# Nanobody edits at a largely hydrophobic surface of LolD

The surface that the starting nanobody covered on LolD, the ATP-binding protein of the lipoprotein-releasing system in Gammaproteobacteria, centred on the nonpolar face of a helix. The loop on one side presented leucine and phenylalanine side chains, and the loop on the other exposed backbone groups available for hydrogen bonding. All structures and binding effects described here were predicted by computation, and none was measured.

Target sequence: MSNLIECRNLCKTYRDGLFDVQVLKGISFAMKRGEMISIIGASGSGKSTFLHILGTLDEASSGKIHFLNRDMMKLTSNEQAKIRNQHLGFIYQFHHLLIDFSILENVAMPLLISGMKVSQAKKEAKILLDKIGLNCCANKKPSQLSGGERQRVAIARALVNKPDLVLADEPTGNLDQSTALVIYDLIFELNKESDTAFLLVTHDAELASKMDQQFKMQDGLLIC

Starting nanobody sequence: EVQLQESGGGLVQAGGSLRLSCAASGSISNILLMGWYRQAPGKQREVVAVIYSDGNTDYVDSVKGRFTISRDNAKNTVYLQMNSLKPEDTAVYYCNVVWSSGGLKSEWGKGTLVTVSS

A model of the two together, with the target as the first chain:
Amino acid sequence: MSNLIECRNLCKTYRDGLFDVQVLKGISFAMKRGEMISIIGASGSGKSTFLHILGTLDEASSGKIHFLNRDMMKLTSNEQAKIRNQHLGFIYQFHHLLIDFSILENVAMPLLISGMKVSQAKKEAKILLDKIGLNCCANKKPSQLSGGERQRVAIARALVNKPDLVLADEPTGNLDQSTALVIYDLIFELNKESDTAFLLVTHDAELASKMDQQFKMQDGLLIC
Amino acid sequence: EVQLQESGGGLVQAGGSLRLSCAASGSISNILLMGWYRQAPGKQREVVAVIYSDGNTDYVDSVKGRFTISRDNAKNTVYLQMNSLKPEDTAVYYCNVVWSSGGLKSEWGKGTLVTVSS
């Protein structure tokens, strides 16, 4: 069975004023459908940069990435946006909900962007809100929710389009421990119900220890 | 910095027509979705019409056949032609744009009041 996503010798360098800072120093990685994989590492190790490059939110300086048997480095900006909308889900440490939209509208937005009719997009978003225990909050705005509730909404948004791969960047990083456990359990339940792969980057070793595989990132390198 | 400016609201008798427009200022590329929403006094804001990136449109049932959304991509402007207006169409109408710029971005207009008298 072919890999869902695969990269080879992935490098990233940023220019910081007059100096180059190499953040990723040659990463090779592969992942199959339905896998739950974590990457642990200290702040500044390159975890978020790696995740964002795999998700086409940033560009690699060199290397290759294949996703769904397509060379991601050769796609146009429009093709990458379509891949992000249809095949990828994103969970961020700081949820990034659209603050002036309702919770229901936030969860429905990926479906609306894909061209789904408004009534159907809202219907599917409501089903997912009910699954995460927030149907009563559908008409609220993000400012009316707790941090844990906002993160559950962000998870629902990431999954509403039924993506092949969810990329999670410190999904519990700004939550207290009890709330983090709730989010963790939700992620595992949603993975169990689908063939969706999850790649989580985190510095939380306890969360990482519960995944199918665990990798460590140190100084821009991936260590097994 | 994206700002939206609605125009075209006002007072109109039932059965009349209005045309709302909403121009986006600033440089926007990769527009993903544009739409009109409305909020009547004491009611939740509701979607009225959307226009997708491929030019297809969708409407709430209460306005189908009476309202038409359209856009001018060169001017980043969205329009709402409202015909056969009814008193229940009275609301503040807001335009919204969703676009991609390193992630999803959204902006709302300040709203324009439409009052339909019986």

Residues are numbered sequentially along each chain, not by an antibody scheme. Each step was applied to the baseline, meaning the best design up to that point.

## 1. L33T/D58N/S106H

With L33T/D58N/S106H, predicted affinity fell sharply. In the starting binder, Leu33 lay against target Leu112, and Ser106 against target Leu98 and Phe101. Binder Asp58 contacted target Lys117 and hydrogen-bonded to the backbone of target Val118. The variant could not be placed reliably, so its contacts were unknown. Less nonpolar surface at position 33, lost charge at 58 or added bulk at 106 could each have contributed.

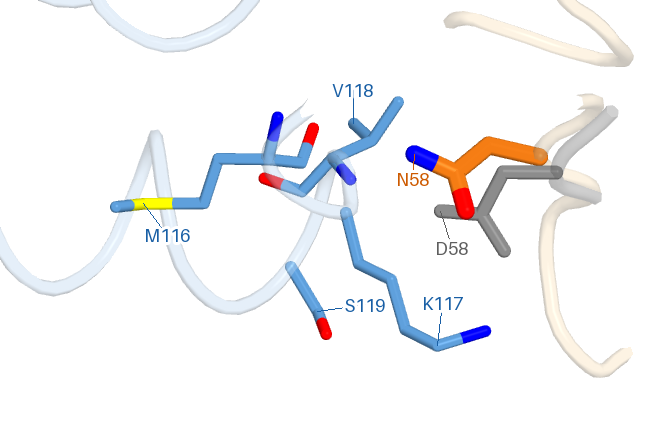
D58N, overlaid on the baseline pose near target Lys117 and Val118, with the old side chain gray, the new one orange and target residues blue. Only one of the repeated predictions is pictured each time, with dashes for its possible hydrogen bonds; the description keeps to bonds found in a majority of the models.

## 2. L33K/Y52W/S106P

The L33K/Y52W/S106P variant was a far poorer predicted binder. Binder Tyr52 had rested on target Leu112 and Gly115 and hydrogen-bonded to the backbone of target Met116. No dependable model of the new complex emerged. Plausible costs included losing the tyrosine hydroxyl, placing a charged lysine beside a target leucine and constraining the CDR3 backbone with proline.

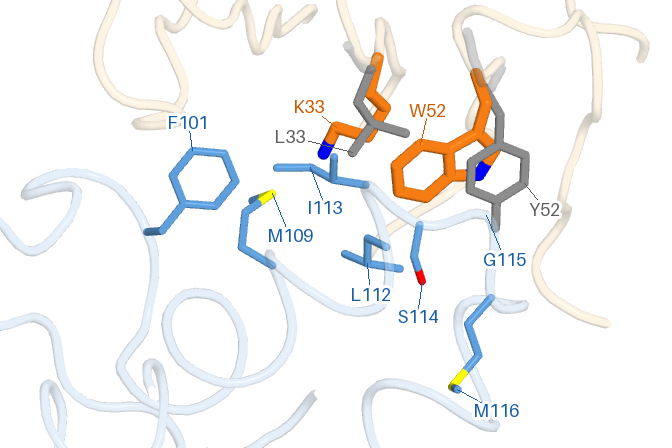
Y52W and L33K, overlaid on the baseline pose near target Leu112, Gly115 and Met116.

## 3. Y52F/D58W/S106D

Y52F/D58W/S106D greatly reduced predicted binding, and the starting design remained the baseline. The binding arrangement was again uncertain. The edits removed both side-chain groups that had hydrogen-bonded to the target backbone at Met116 and Val118, and put a charge where the binder had met target Leu98 and Phe101. Either change may have been costly.

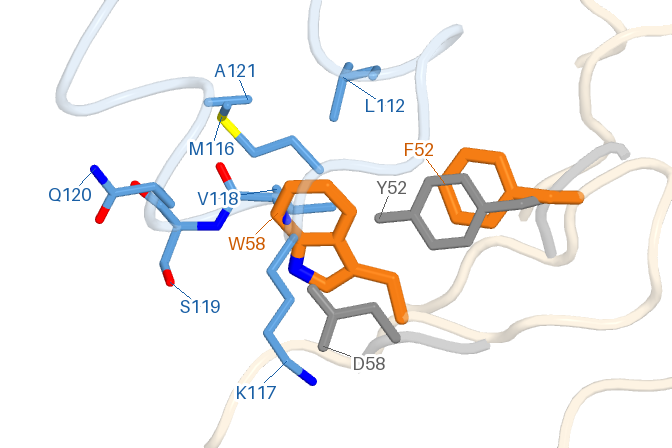
Y52F and D58W, overlaid on the baseline pose near target Leu112, Met116, Lys117 and Val118.

## 4. Y52V/L104W

The Y52V/L104W variant was predicted to bind more tightly and became the baseline. Binder Leu104 had contacted target Ile113, whereas Trp104 spread across target Met109, Pro110 and Ile113. Binder Val52 gave up the tyrosine's hydrogen bond and settled against target Ile113. Packing was also lost between binder Gln44 and target Asn139, and between binder Ser106 and target Leu98. The broad indole ring probably covered the helix well enough to outweigh these losses, although neither edit was tested alone.

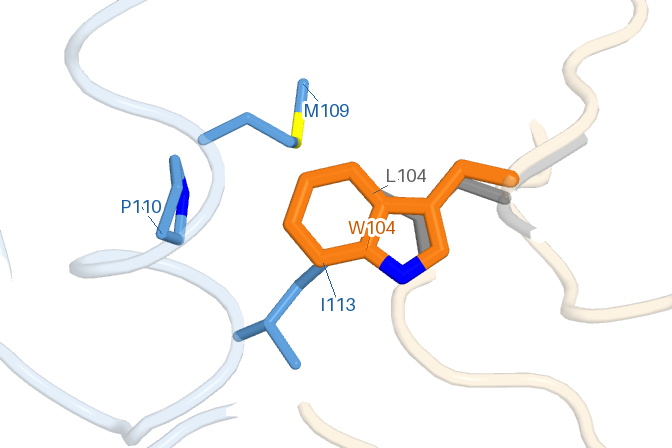
L104W beside target Met109, Pro110 and Ile113.

## 5. L32F/L33G/S106Y

L32F/L33G/S106Y was predicted to destabilize the complex severely. In the baseline, binder Leu32 sat against target Ile113, while binder Leu33 and Ser106 made only glancing contacts. The variant had no reliable placement. Glycine may have loosened CDR1, or the new aromatic rings may have crowded the interface.

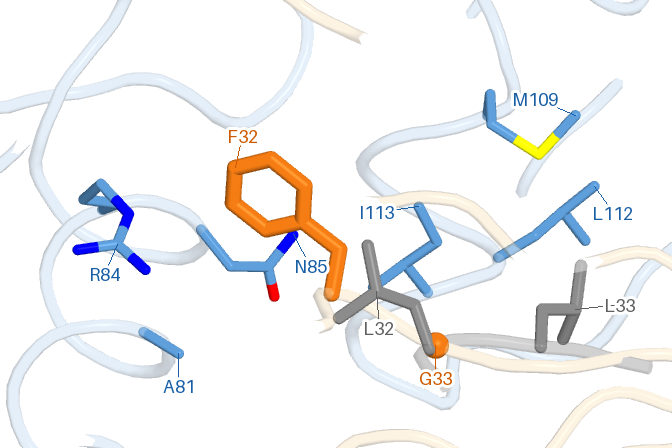
L32F and L33G with target Arg84, Met109, Leu112 and Ile113.

## 6. I31Y/S100E/G102P

Predicted affinity rose with I31Y/S100E/G102P, and all three edits were carried forward. Binder Ser100 had lacked a stable partner, but Glu100 formed a salt bridge with target Arg84. Binder Pro102 only grazed target His96, and binder position 31 made no lasting contact before or after.

Elsewhere, binder Asn56 gained a hydrogen bond to the backbone of target Gly115, and binder Trp104 reached target Leu98. Binder Arg45 lost its hydrogen bond to target Asp100 and its salt bridge with target Glu105. The new charge pair was a plausible source of the gain, possibly helped by proline stiffening CDR3.

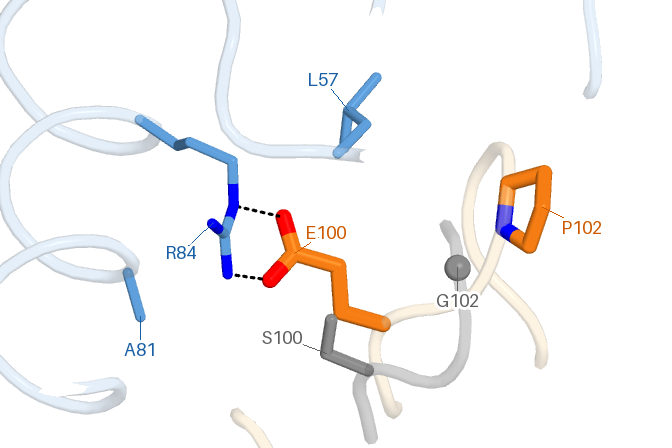
S100E and G102P with target Leu57, Ala81 and Arg84.

## 7. L32F/V98L/E100G

After L32F/V98L/E100G, the nanobody was predicted to bind much more weakly. Binder Gly100 could not pair with target Arg84, and binder Phe32 retained only a light contact with target Ile113. Binder Leu98 met the same target residues as the valine had: Leu98, Phe101 and Met109. Binder Asn56 lost its hydrogen bond, while binder Pro102 gained packing against target Leu57, Phe90 and Tyr92. The result was consistent with a useful salt bridge but did not isolate it.

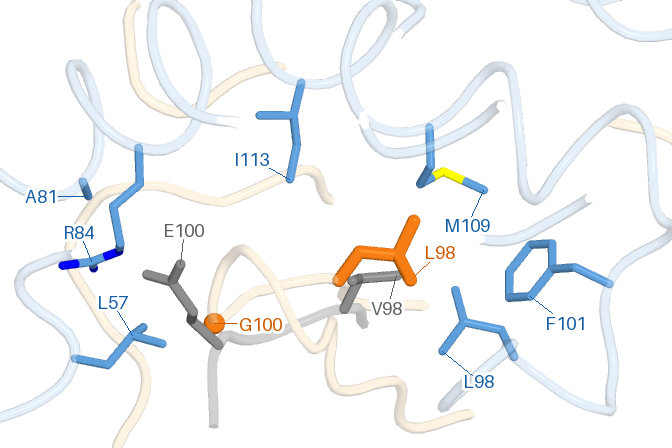
V98L and E100G with target Arg84, Leu98, Phe101 and Met109.

## 8. D58Y/P102I/G103L

D58Y/P102I/G103L produced a much poorer predicted binder. The nanobody shifted, and its Tyr58 hydrogen-bonded to target Glu105 instead of engaging target Lys117 and Val118. Binder Ile102 now lay against target Leu57, Phe90 and Tyr92, and binder Leu103 against target Tyr92 and His96. However, binder Leu33, Asn56 and Val98 lost their respective contacts with target Leu112, Gly115 and Phe101. The extra CDR3 packing apparently did not compensate for disturbing the established interface.

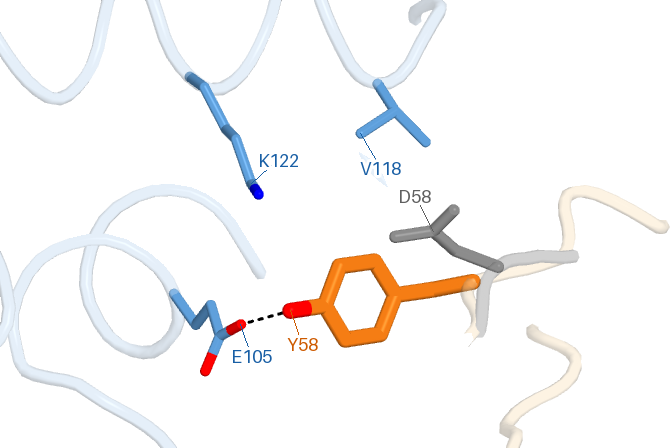
D58Y near target Glu105, Val118 and Lys122, with the baseline binder overlaid on the new pose.

## 9. N56S/D58A/V98T

Predicted binding was markedly reduced by N56S/D58A/V98T. The shorter binder residues Ser56 and Ala58 no longer hydrogen-bonded to the target backbone at Gly115 and Val118. Binder Thr98, similar in size to valine but polar, lost hold of target Leu98, Phe101 and Met109. New nonpolar contacts elsewhere, with target Ile113 and Val118, seemed insufficient to offset these losses.

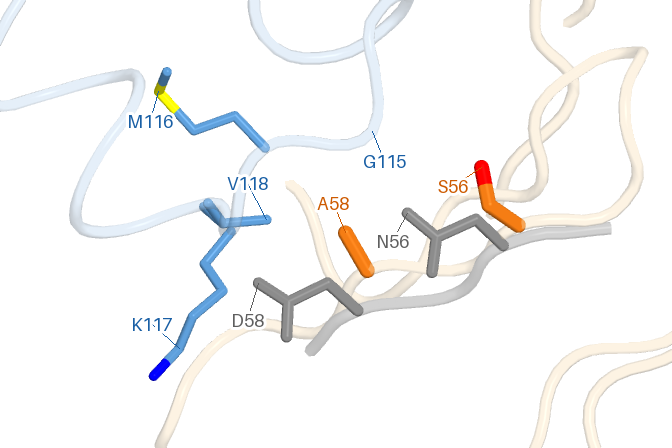
D58A and N56S beside target Gly115, Met116, Lys117 and Val118.

## 10. D58W/N96I/W104M

D58W/N96I/W104M led to a steep fall in predicted affinity. Binder Trp58 still touched target Val118 but lacked the backbone hydrogen bond, and binder Ile96 only brushed target Phe101, against which the asparagine had packed. Binder Met104 kept contact with target Leu98 and Met109 but not Pro110 or Ile113, suggesting that a slender chain covered the helix less well than an indole.

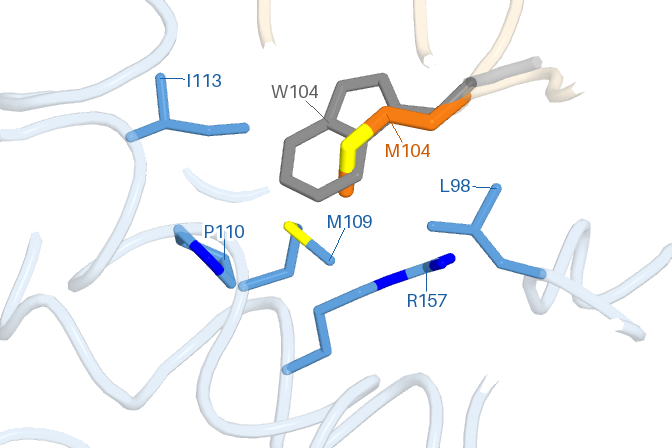
W104M with target Leu98, Met109, Pro110 and Ile113.

## 11. V52Y/D58W

The pair V52Y/D58W was predicted to destabilize the complex strongly. Replacing a loosely engaged valine, binder Tyr52 recovered its original contacts, and binder Arg45 did likewise, including an approach to the like-charged target Lys141. Binder Trp58 lay against target Lys117 and Val118 without the aspartate's hydrogen bond. Binder Asn56 also lost its bond, and binder Trp104 left target Leu98. Packing at position 58 thus appeared a poor substitute for hydrogen bonding, although the restored tyrosine may have shared the cost.

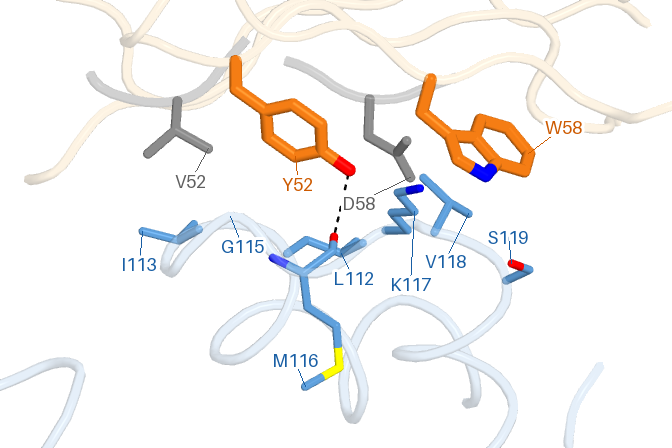
D58W and V52Y with target Leu112, Met116, Lys117 and Val118.

## 12. P102V/S106A

P102V/S106A left predicted binding essentially unchanged, and the baseline was retained. Like the residues they replaced, binder Val102 only skimmed target His96, and binder Ala106 target Leu98 and Phe101. Binder Arg45 regained its bond to the backbone of target Asp100, while binder Trp104 lost contact with target Leu98. Both edited positions appeared to tolerate compact, uncharged replacements.

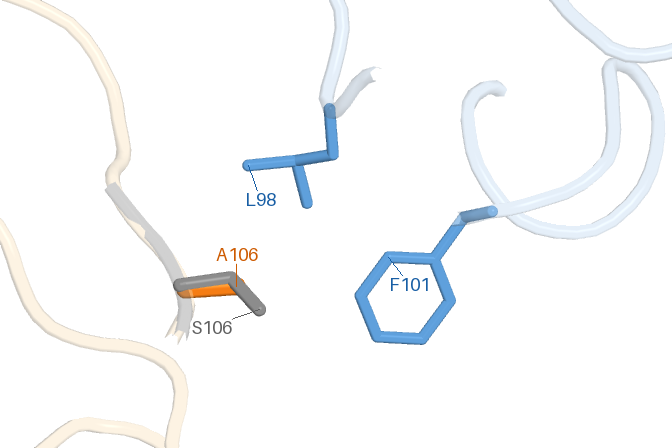
S106A beside target Leu98 and Phe101.

## 13. L33Y/S106Y

The L33Y/S106Y variant was predicted to bind far more weakly. Binder Tyr33 reached target Met109 as well as Leu112. Binder Tyr106 pressed against target Leu98, Asp100 and Phe101 and hydrogen-bonded to that aspartate. These gains did not explain the outcome. Binder Asn56 and Val98 lost their contacts with target Gly115 and Phe101, respectively, so the larger rings may have impaired the fit elsewhere.

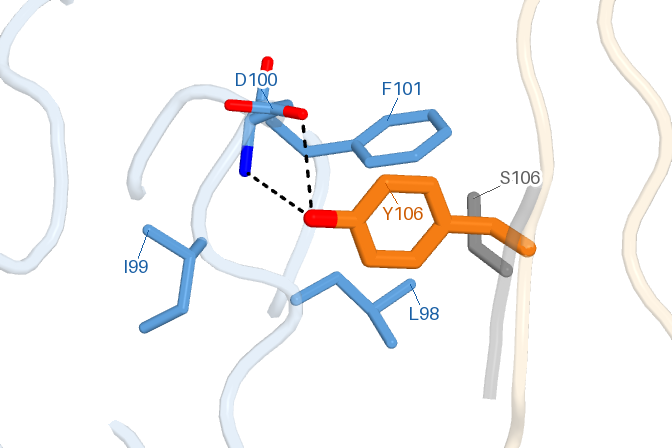
S106Y with target Leu98, Asp100 and Phe101.

## 14. L33I/Y59V/G103A

Predicted binding improved with L33I/Y59V/G103A, and these edits were kept. Binder Ile33 preserved the contact with target Leu112 and added target Ile113. Binder Ala103 rested on target Tyr92 and His96, which glycine had scarcely reached, while binder position 59 gave up a marginal contact with target Val118.

Binder Val52 also closed on target Ile113, although binder Val98 and Trp104 lost packing against target Phe101 and Leu98, respectively. Modest changes in nonpolar shape probably refined the fit, but their separate contributions were unresolved.

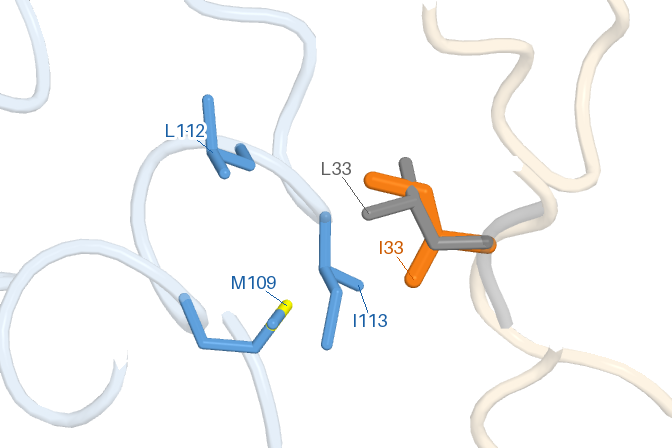
L33I beside target Met109, Leu112 and Ile113.

## Final design and what the predictions favored

The best design, from step 14, carried I31Y/L33I/Y52V/Y59V/S100E/G102P/G103A/L104W. It was a far better predicted binder than the starting nanobody, and its interface was modelled with confidence.

Final nanobody sequence: EVQLQESGGGLVQAGGSLRLSCAASGSISNYLIMGWYRQAPGKQREVVAVIVSDGNTDVVDSVKGRFTISRDNAKNTVYLQMNSLKPEDTAVYYCNVVWESPAWKSEWGKGTLVTVSS

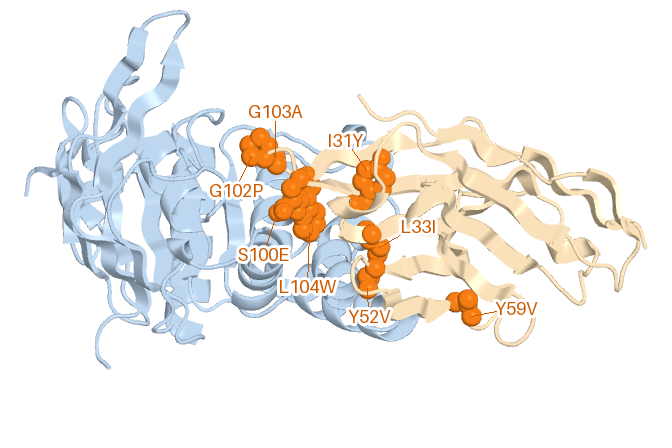
The whole final complex, with the target pale blue, the binder pale orange and side chains that differ from the start as orange spheres.

The predictions favored nonpolar coverage of the target helix from Met109 to Ile113, supplied by aliphatic side chains at binder positions 32, 33 and 52 and a broad aromatic one at 104. Alongside, binder Val98 covered target Leu98 and Met109, and binder Tyr37, Asn96 and Trp108 met target Phe101. The compact binder residues Pro102 and Ala103 fitted against target Leu57, Tyr92 and His96. At the edges, the preferred designs used short polar side chains, binder Asn56 and Asp58, to bond to the target backbone at Gly115 and Val118, and an acidic residue at binder position 100 to pair with target Arg84.

The predictions disfavored every variant that replaced binder Asp58 or Val98, put phenylalanine at binder position 32, or used a polar, aromatic or glycine residue at 33. At binder position 106, only serine and alanine were tolerated among the residues tried. Because edits always came in groups, these preferences remained inferences, but added bulk repeatedly failed to raise predicted affinity when the hydrogen bond to target Gly115 or Val118 was lost.